The target is a Variovorax protein required for attachment to host cells, or possibly one domain of it: MKSQWIVVANASLARIFRQARHGGLEPVEALTHAQSRMHPSELAENDQGGGERDHHDDRFEARNDIRRKEHVRFARALADRLDKGLAAHEFDSLTILAAKPFLGELRQQLSEAVSARIGVALNNDFTALTAADLAQRLQALHATGGVEMHGAS

The starting design is a 69-residue minibinder: MRRTFKRTVKNPVSGERIPVTLVQEGDSDAVDVHFPDVEASDEEFDAILLQRLALARRMGFKRVFLIPQ

This is the structural model for those sequences.
Amino acid sequence: MKSQWIVVANASLARIFRQARHGGLEPVEALTHAQSRMHPSELAENDQGGGERDHHDDRFEARNDIRRKEHVRFARALADRLDKGLAAHEFDSLTILAAKPFLGELRQQLSEAVSARIGVALNNDFTALTAADLAQRLQALHATGGVEMHGAS
Amino acid sequence: MRRTFKRTVKNPVSGERIPVTLVQEGDSDAVDVHFPDVEASDEEFDAILLQRLALARRMGFKRVFLIPQ
């Protein structure tokens, strides 16, 4: 039996679905990382005593670094979840639909074993689609006869 | 070693010829497929993705990364 997982993600939200043979998507898990969208001051609450952060330029650079670090942390968390799913034999193949900057980061964090299971990845943010809309979009990709829906191979 | 393949494909709705660049690292069974990011209906966009996925699969790649640029 061949099972496919579908992941839709951006830097702060990921949804994992199992593709059912009758065409629907069954939710497996959703991961959120609200820190990816937080203002740097919310992330650095314990630095209220310092007076060294009085440059506007420094605040912009520090904010970008903190956001980037949180995006990396989320990509690692998602990659870890996919590692666990693969080790538990929860999927055989993987489709990833992820926002442009986040897909690159995720690819860097993925194990070789998980990466080998990716059949197709798309650099687009589909996290706002309902499961039904997502299933409909994926059916178009599978209807070509070039996409394996059933186990052989 | 990076290998680059350049193709021109026809937009399935408009008929416009669109450049597609396929990039393979080493002897990987993966390929990155780069193409212009265009305004399209959902149906047109899905047809475009399908065409490019099929192209990469016909070239023998098993893992396909679709990258609108």
């Amino acid at each position: 039996m061949k099972s496919q997982w579908i992941v839709v993600a951006n830097a702060s939200l990921a949804r994992i679905f199992r593709q059912a043979r009758h065409g629907g998507l069954e939710p497996v898990e959703a991961l959120t990382h609200a820190q990816s969208r937080m203002h740097p001051s919310e992330l650095a609450e314990n630095d209220q005593g310092g007076g060294e952060r009085d440059h506007h330029d420094d605040r912009f650079e520090a904010r970008n670094d903190i956001r980037r670090k949180e995006h990396v942390r989320f990509a690692r968390a998602l990659a870890d979840r996919l590692d666990k799913g693969l080790a538990a034999h929860e999927f055989d193949s993987l489709t990833i639909l992820a926002a442009k900057p986040f897909l690159g980061e995720l690819r860097q964090q993925l194990s070789e074993a998980v990466s080998a299971r990716i059949g197709v990845a798309l650099n687009n943010d589909f996290t706002a689609l309902t499961a039904a809309d997502l299933a409909q979009r994926l059916q178009a990709l599978h209807a070509t006869g070039g996409v394996e829906m059933h186990g052989a191979s | 070693m990076r290998r680059t393949f350049k193709r021109t494909v026809k937009n399935p709705v408009s008929g416009e010829r669109i450049p597609v660049t396929l990039v393979q690292e080493g002897d990987s069974d993966a390929v990155d497929v780069h193409f212009p990011d265009v305004e399209a209906s959902d149906e047109e966009f899905d047809a475009i993705l399908l065409q490019r996925l099929a192209l990469a699969r016909r070239m023998g790649f098993k893992r396909v990364f679709l990258i609108p640029q």

The site centres on the target's strand from Val120 to Leu122 and its adjoining loops, flanked by helices bearing Arg107, Arg137 and Leu141. The binder meets it mainly with its first helix and fourth strand. All structures and changes in binding described here come from computation, not measurement. Each round mutates the template, the best design so far, and is compared with it.

## Round 1

Problem: How does the starting design respond to D46E, K62L and F65L together?

Solution: It ranks far lower. Binder Asp46 forms a salt bridge with target Arg137, Phe65 rests against target Arg107, Ile118 and Ala121, and Lys62 only grazes the site. The variant has no reliable docked structure, so no single mutation can be blamed.

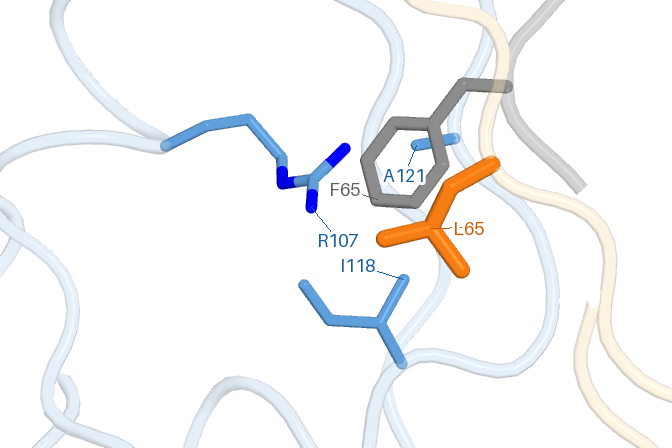
F65L beside target Arg107, Ile118 and Ala121, with the old side chain gray, the new one orange and target residues blue. In every panel, a dashed line is a polar contact in that particular model; the discussion ignores those that don't recur across predictions.

## Round 2

Problem: What does K10R do in the binder's first strand?

Solution: The rank is essentially unchanged. Neither side chain holds a lasting contact with the target, and the charge is conserved. The template keeps Lys10.

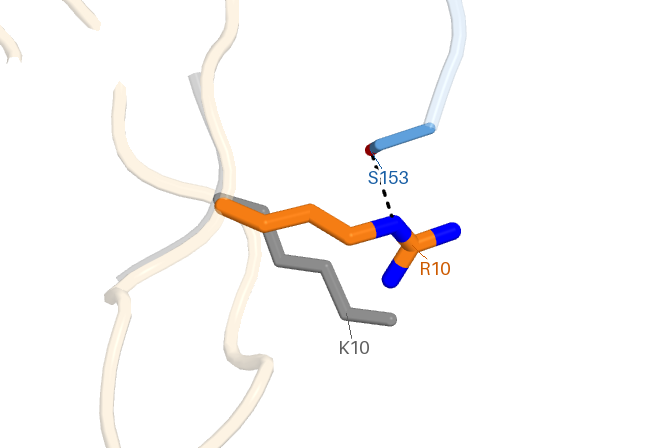
K10R with target Ser153.

## Round 3

Problem: What follows from D32E in the third strand?

Solution: Predicted affinity decreases sharply. Binder Asp32 forms a salt bridge with target Arg107, but the glutamate variant cannot be placed with confidence. Since the charge is the same, the pairing probably depends on aspartate's shorter reach.

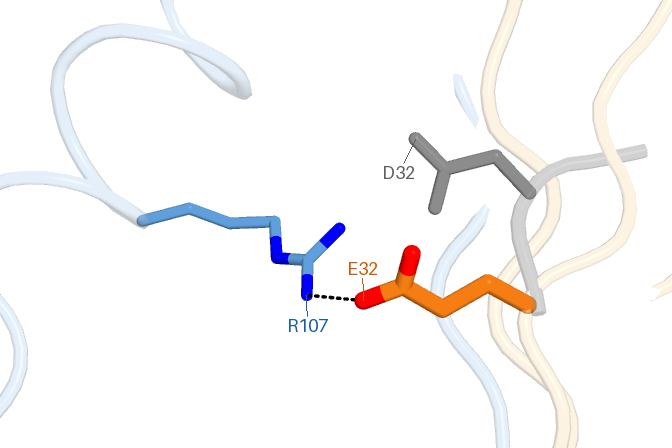
D32E with target Arg107.

## Round 4

Problem: How does D42W fare in the first helix?

Solution: This variant ranks much lower. Binder Asp42 both touches target Arg137 and pairs with its charge, whereas tryptophan only touches it. The lost salt bridge, the large ring or both could be responsible.

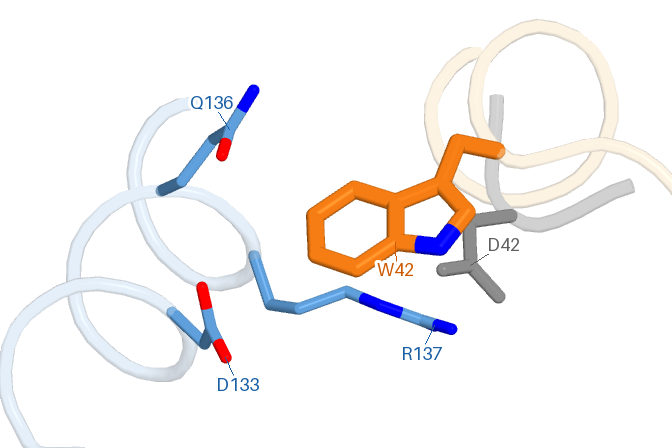
D42W near target Asp133, Gln136 and Arg137.

## Round 5

Problem: What is the effect of S41T, in the loop before the first helix?

Solution: Predicted affinity holds about level. Both residues are small and polar, and neither engages the target consistently. Ser41 stays.

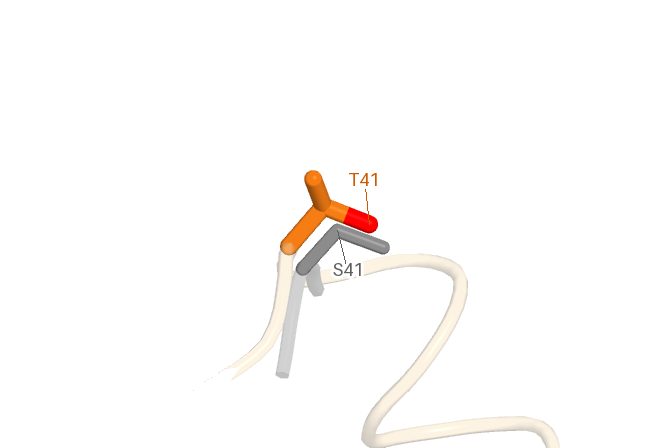
S41T, with no target residue near enough to draw.

## Round 6

Problem: What happens when D32Y, D46Q and R57T are combined?

Solution: The design ranks far lower. The mutations remove the binder's acids facing target Arg107 and, at position 46, Arg137, along with the arginine that hydrogen-bonds to the backbone of target Gly119. No dependable complex emerges, and the three effects cannot be separated.

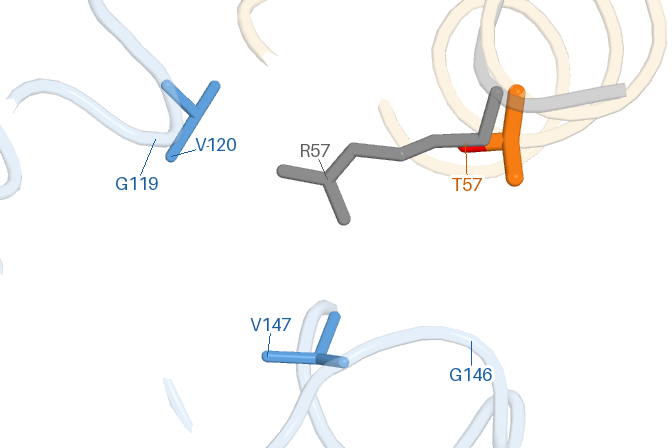
R57T overlaid on the template's pose, near target Gly119, Val120, Gly146 and Val147.

## Round 7

Problem: How does F65I, in the fourth strand, compare with the template?

Solution: There is a large decrease in predicted affinity. The ring of binder Phe65 spans target Arg107, Ile118 and Ala121, while the isoleucine variant has no trustworthy placement. Hydrophobicity alone seems insufficient, and the ring's size and flat shape probably matter.

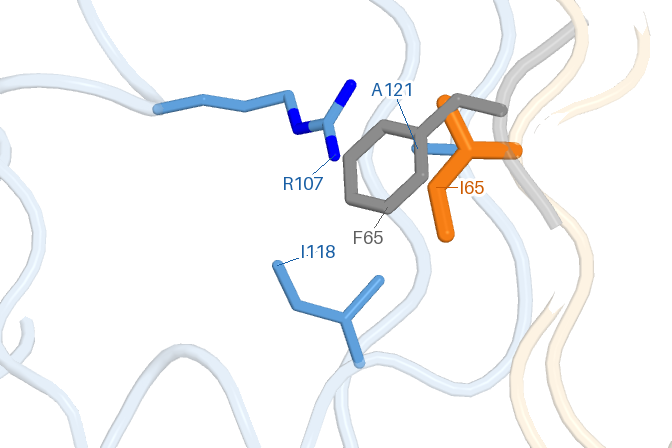
F65I with target Arg107, Ile118 and Ala121.

## Round 8

Problem: Where does R63K, in the same strand, leave the design?

Solution: It ranks lower. Binder Arg63 hydrogen-bonds to the backbone of target Ser115 and lies against Ala116 and Ile118. Lysine retains only the Ile118 contact, suggesting that arginine's longer reach and broad tip count for more than charge alone.

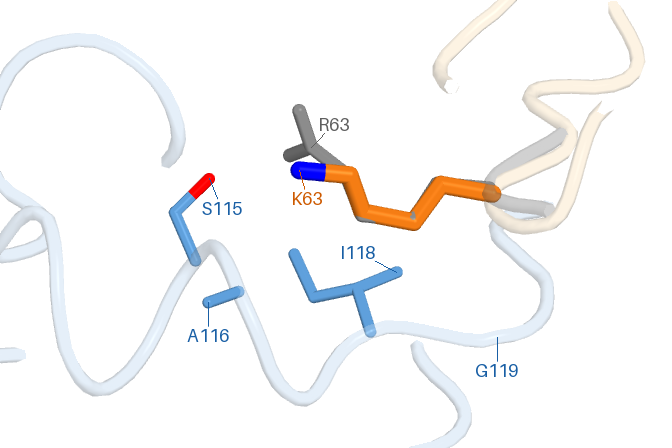
R63K with target Ser115, Ala116, Ile118 and Gly119.

## Round 9

Problem: What does P68V do at the end of the fourth strand?

Solution: Predicted affinity increases. Binder Pro68 makes a backbone hydrogen bond to target Lys100. Valine keeps it and adds one to target Asn123, while binder Gln69 also gains one to Lys100. Unlike proline, valine has a backbone NH and favors strands, which plausibly extends the pairing. The P68V design becomes the template.

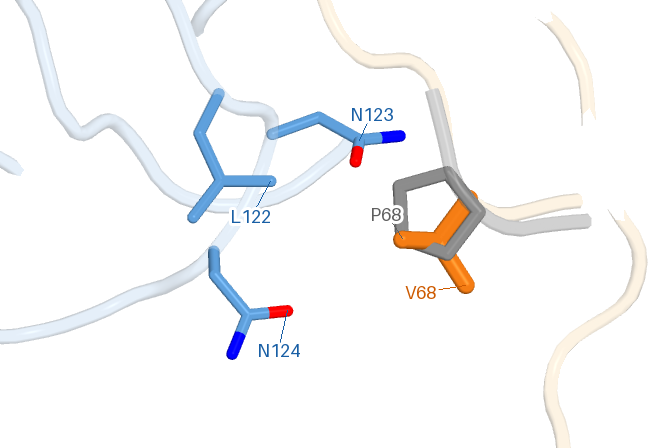
P68V with target Leu122, Asn123 and Asn124.

## Round 10

Problem: How do L49V, R57L and K62T perform together?

Solution: The design ranks about the same. Binder Val49 still meets target Leu122, and position 62 still only brushes Gly119. Leu57 gives up arginine's hydrogen bond to target Gly119 and merely skims Gly145. That bond seems dispensable, unless the other mutations compensate. None is adopted.

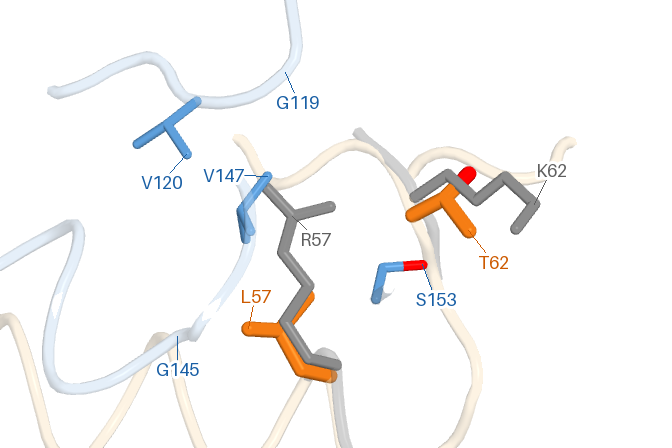
R57L and K62T near target Gly119, Val120, Gly145 and Val147.

## Round 11

Problem: What comes of D42G, F65W and L66T?

Solution: Predicted affinity decreases greatly. In the template, Asp42 pairs with target Arg137, Phe65 covers the patch around Ile118, and Leu66 lies on Leu122 while bonding through its backbone to Ala121 and Asn123. The variant's binding mode is uncertain. Glycine may loosen the helix, tryptophan may crowd and threonine may cover too little, but none is tested alone.

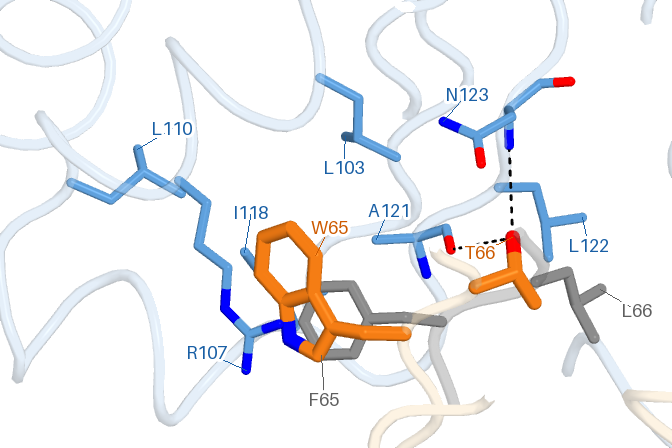
F65W and L66T near target Arg107, Ile118, Ala121, Leu122 and Asn123.

## Round 12

Problem: What is the result of D42W, L49Y and F65R?

Solution: The variant ranks far below the template, with no credible docked arrangement. Larger rings replace the binder side chains facing target Arg137 and Leu122, and a positive charge replaces the ring beside target Arg107. Repulsion there is plausible, although D42W was already very costly alone.

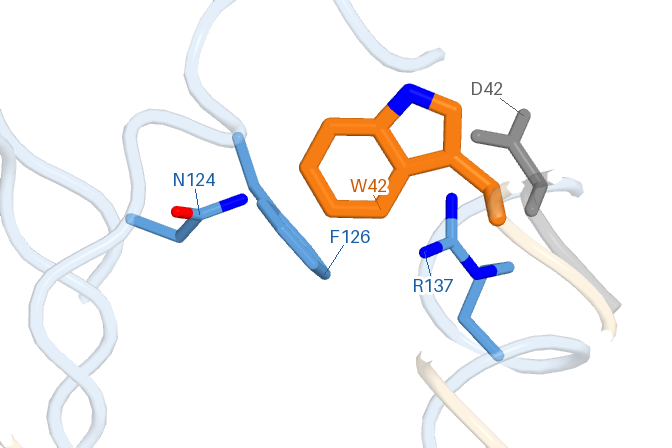
D42W overlaid on the template's pose, near target Asn124, Phe126 and Arg137.

## Round 13

Problem: How does L66M fare by itself in the fourth strand?

Solution: Predicted affinity decreases. Like leucine, methionine rests on target Leu122 and keeps the backbone bonds to Ala121 and Asn123. The contacts do not explain the loss, though methionine's greater flexibility might contribute.

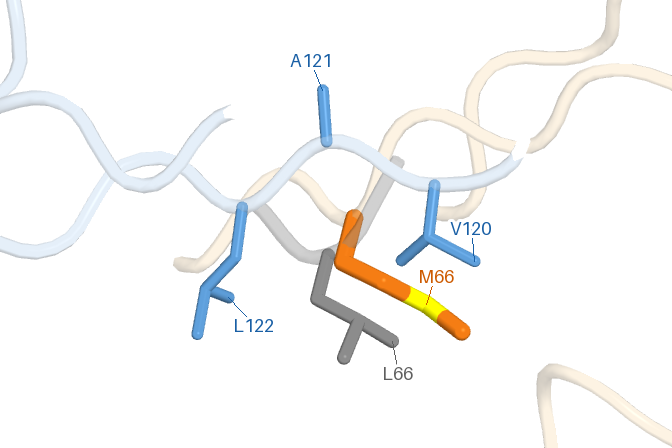
L66M with target Val120, Ala121 and Leu122.

## Round 14

Problem: What do D32Y, R57H and L66I do in combination?

Solution: They rank much lower, and the complex cannot be modelled reliably. The binder loses the acid paired with target Arg107 and the arginine reaching Gly119, and the side chain on Leu122 changes shape. Given round 3, position 32 is a likely contributor, but it is not isolated here.

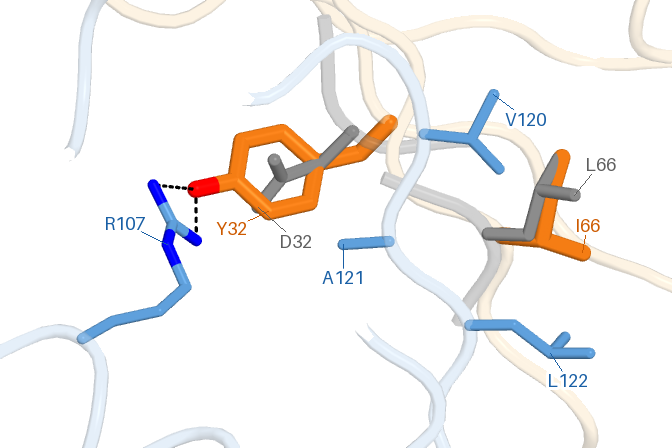
L66I and D32Y with target Arg107, Val120, Ala121 and Leu122.

## Round 15

Problem: What is the outcome of L66K?

Solution: Predicted affinity decreases steeply, and the variant finds no convincing position on the target. Binder Leu66 covers the nonpolar side chain of target Leu122, within the paired strands. A long, flexible, positively charged residue is probably a poor fit there.

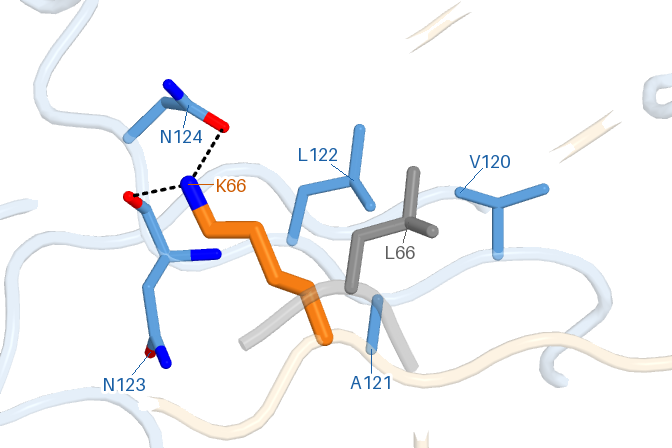
L66K along the target stretch from Val120 to Asn124.

## Round 16

Problem: How does L49V behave alone in the first helix?

Solution: The rank hardly moves. Valine keeps the contact with target Leu122 and adds Leu141. Binder Asp37 gains a salt bridge with target Lys100, and binder Asp46 and Leu50 pick up target Leu141 and His142 respectively, but Arg57 loses its bond to target Gly119. Extra contacts need not bring a net gain, and Leu49 stays.

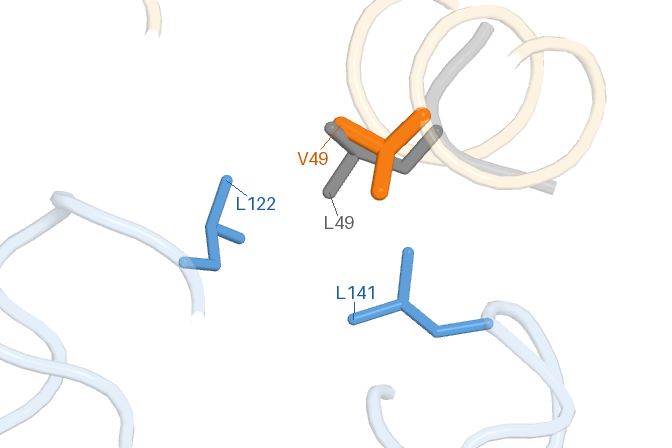
L49V with target Leu122 and Leu141.

## Round 17

Problem: What happens with R57K, R63K and I67V?

Solution: The design ranks far lower. Binder Lys57 bonds to the backbone of target Thr144 instead of Gly119. Lys63 still touches target Ala116 and Ile118 but misses the Ser115 bond, position 67 remains peripheral, and Gln69 releases target Lys100. R63K probably contributes, as in round 8, but the deeper loss cannot be assigned to one mutation.

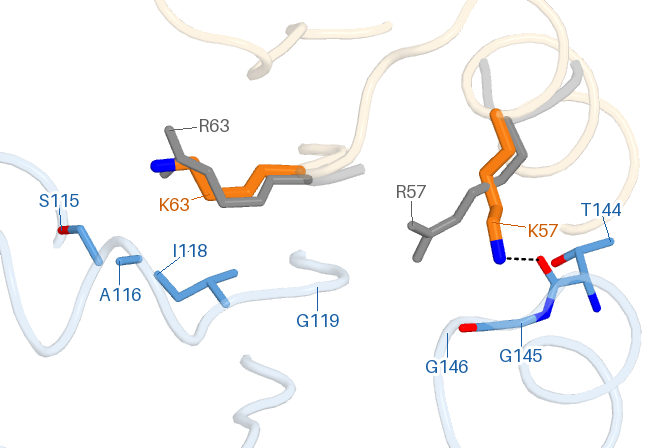
R63K and R57K near target Ser115, Ala116, Ile118, Gly119 and Thr144.

## Round 18

Problem: How do D42S, F45R and L66E compare with the template?

Solution: Predicted affinity decreases. Binder positions 42 and 45 lose hold of target Arg137 and Asn124 respectively. Glu66 still lies on target Leu122 and pairs with Ala121, but a bond to the Asn123 backbone replaces leucine's backbone pairing there. The binder shifts: Leu53 moves from target Val120 to Thr144, Arg57 from Gly119 to Leu141, and Val68 loses its Asn123 bond. Disturbed strand pairing may explain part of the decline.

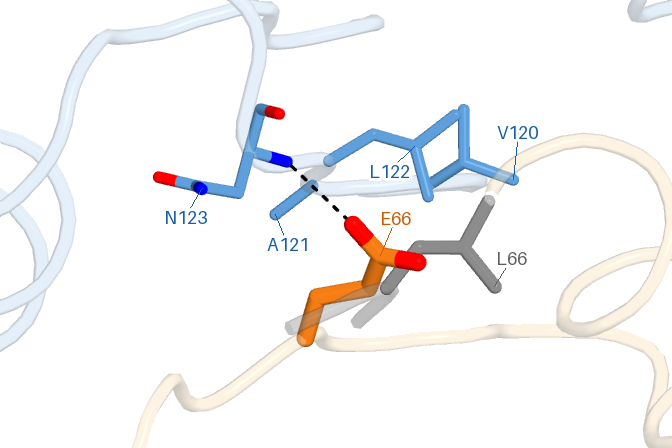
L66E with target Val120, Ala121, Leu122 and Asn123.

## Round 19

Problem: What is the effect of D42N, L50H and I67N?

Solution: The design ranks higher and becomes the template. Binder Leu50 touches target Thr144, whereas His50 also reaches Leu141 and Ala143 and hydrogen-bonds to the Leu141 backbone. Asn42 stays against target Arg137 without a salt bridge, Asn67 remains marginal, and Gln69 loses its bond to target Lys100. Histidine's polar ring is a plausible source of the gain, though it is not isolated. The tolerance of Asn42 suggests that tryptophan's bulk mattered in round 4.

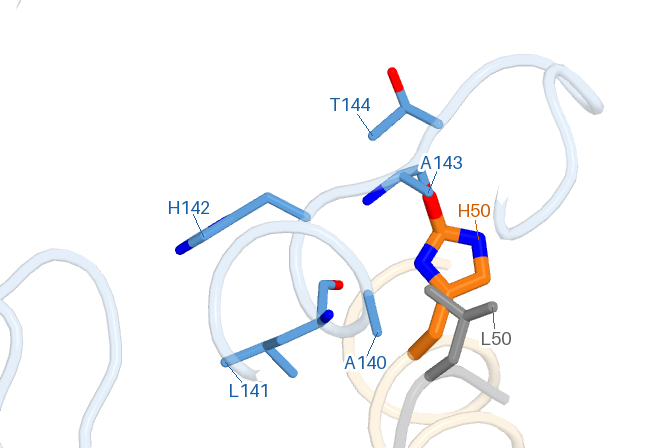
L50H with target Ala140, Leu141, His142, Ala143 and Thr144.

## The final design

The best design overall carries D42N, L50H, I67N and P68V. It ranks higher than the start, and its interface is predicted with confidence.

Its sequence is: MRRTFKRTVKNPVSGERIPVTLVQEGDSDAVDVHFPDVEASNEEFDAILHQRLALARRMGFKRVFLNVQ

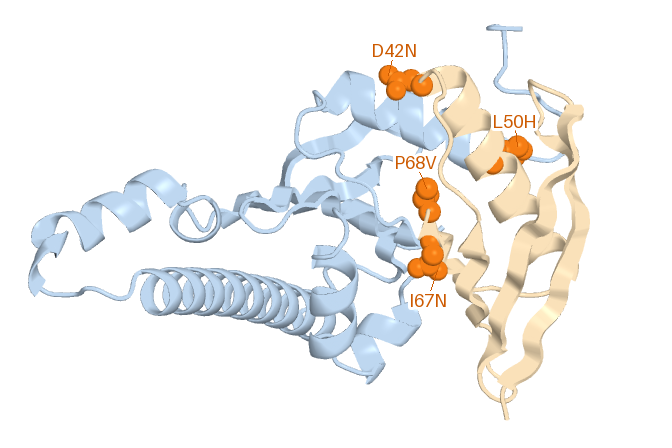
The whole final complex, with the target pale blue, the binder pale orange and side chains that differ from the start as orange spheres.

## What this target wants

The predictions favor a binder strand that pairs with the target's backbone, through Val64 and Leu66 to target Gly119, Ala121 and Asn123, extended by valine rather than proline at 68. Along it, they favor Arg63 reaching target Ser115, the Phe65 ring over target Arg107, Ile118 and Ala121, and Leu66 on target Val120 and Leu122. Nearby, the short acid Asp32 pairs with target Arg107.

On the binder's helix, the best design keeps Asp46 against target Arg137 and nonpolar residues at 49 and 53 over target Val120, Leu122 and Leu141, with valine also tolerated at 49. A compact polar residue at 42 and histidine at 50 fit well, though the evidence for Asn42 and His50 comes from one combined change. The bond from Arg57 appears optional.

The predictions argue against tryptophan at 42 and lysine at 66, and even against the conservative-looking choices of glutamate at 32, lysine at 63, isoleucine at 65 and methionine at 66. At this site, side-chain length and shape seem to matter as much as charge or hydrophobicity.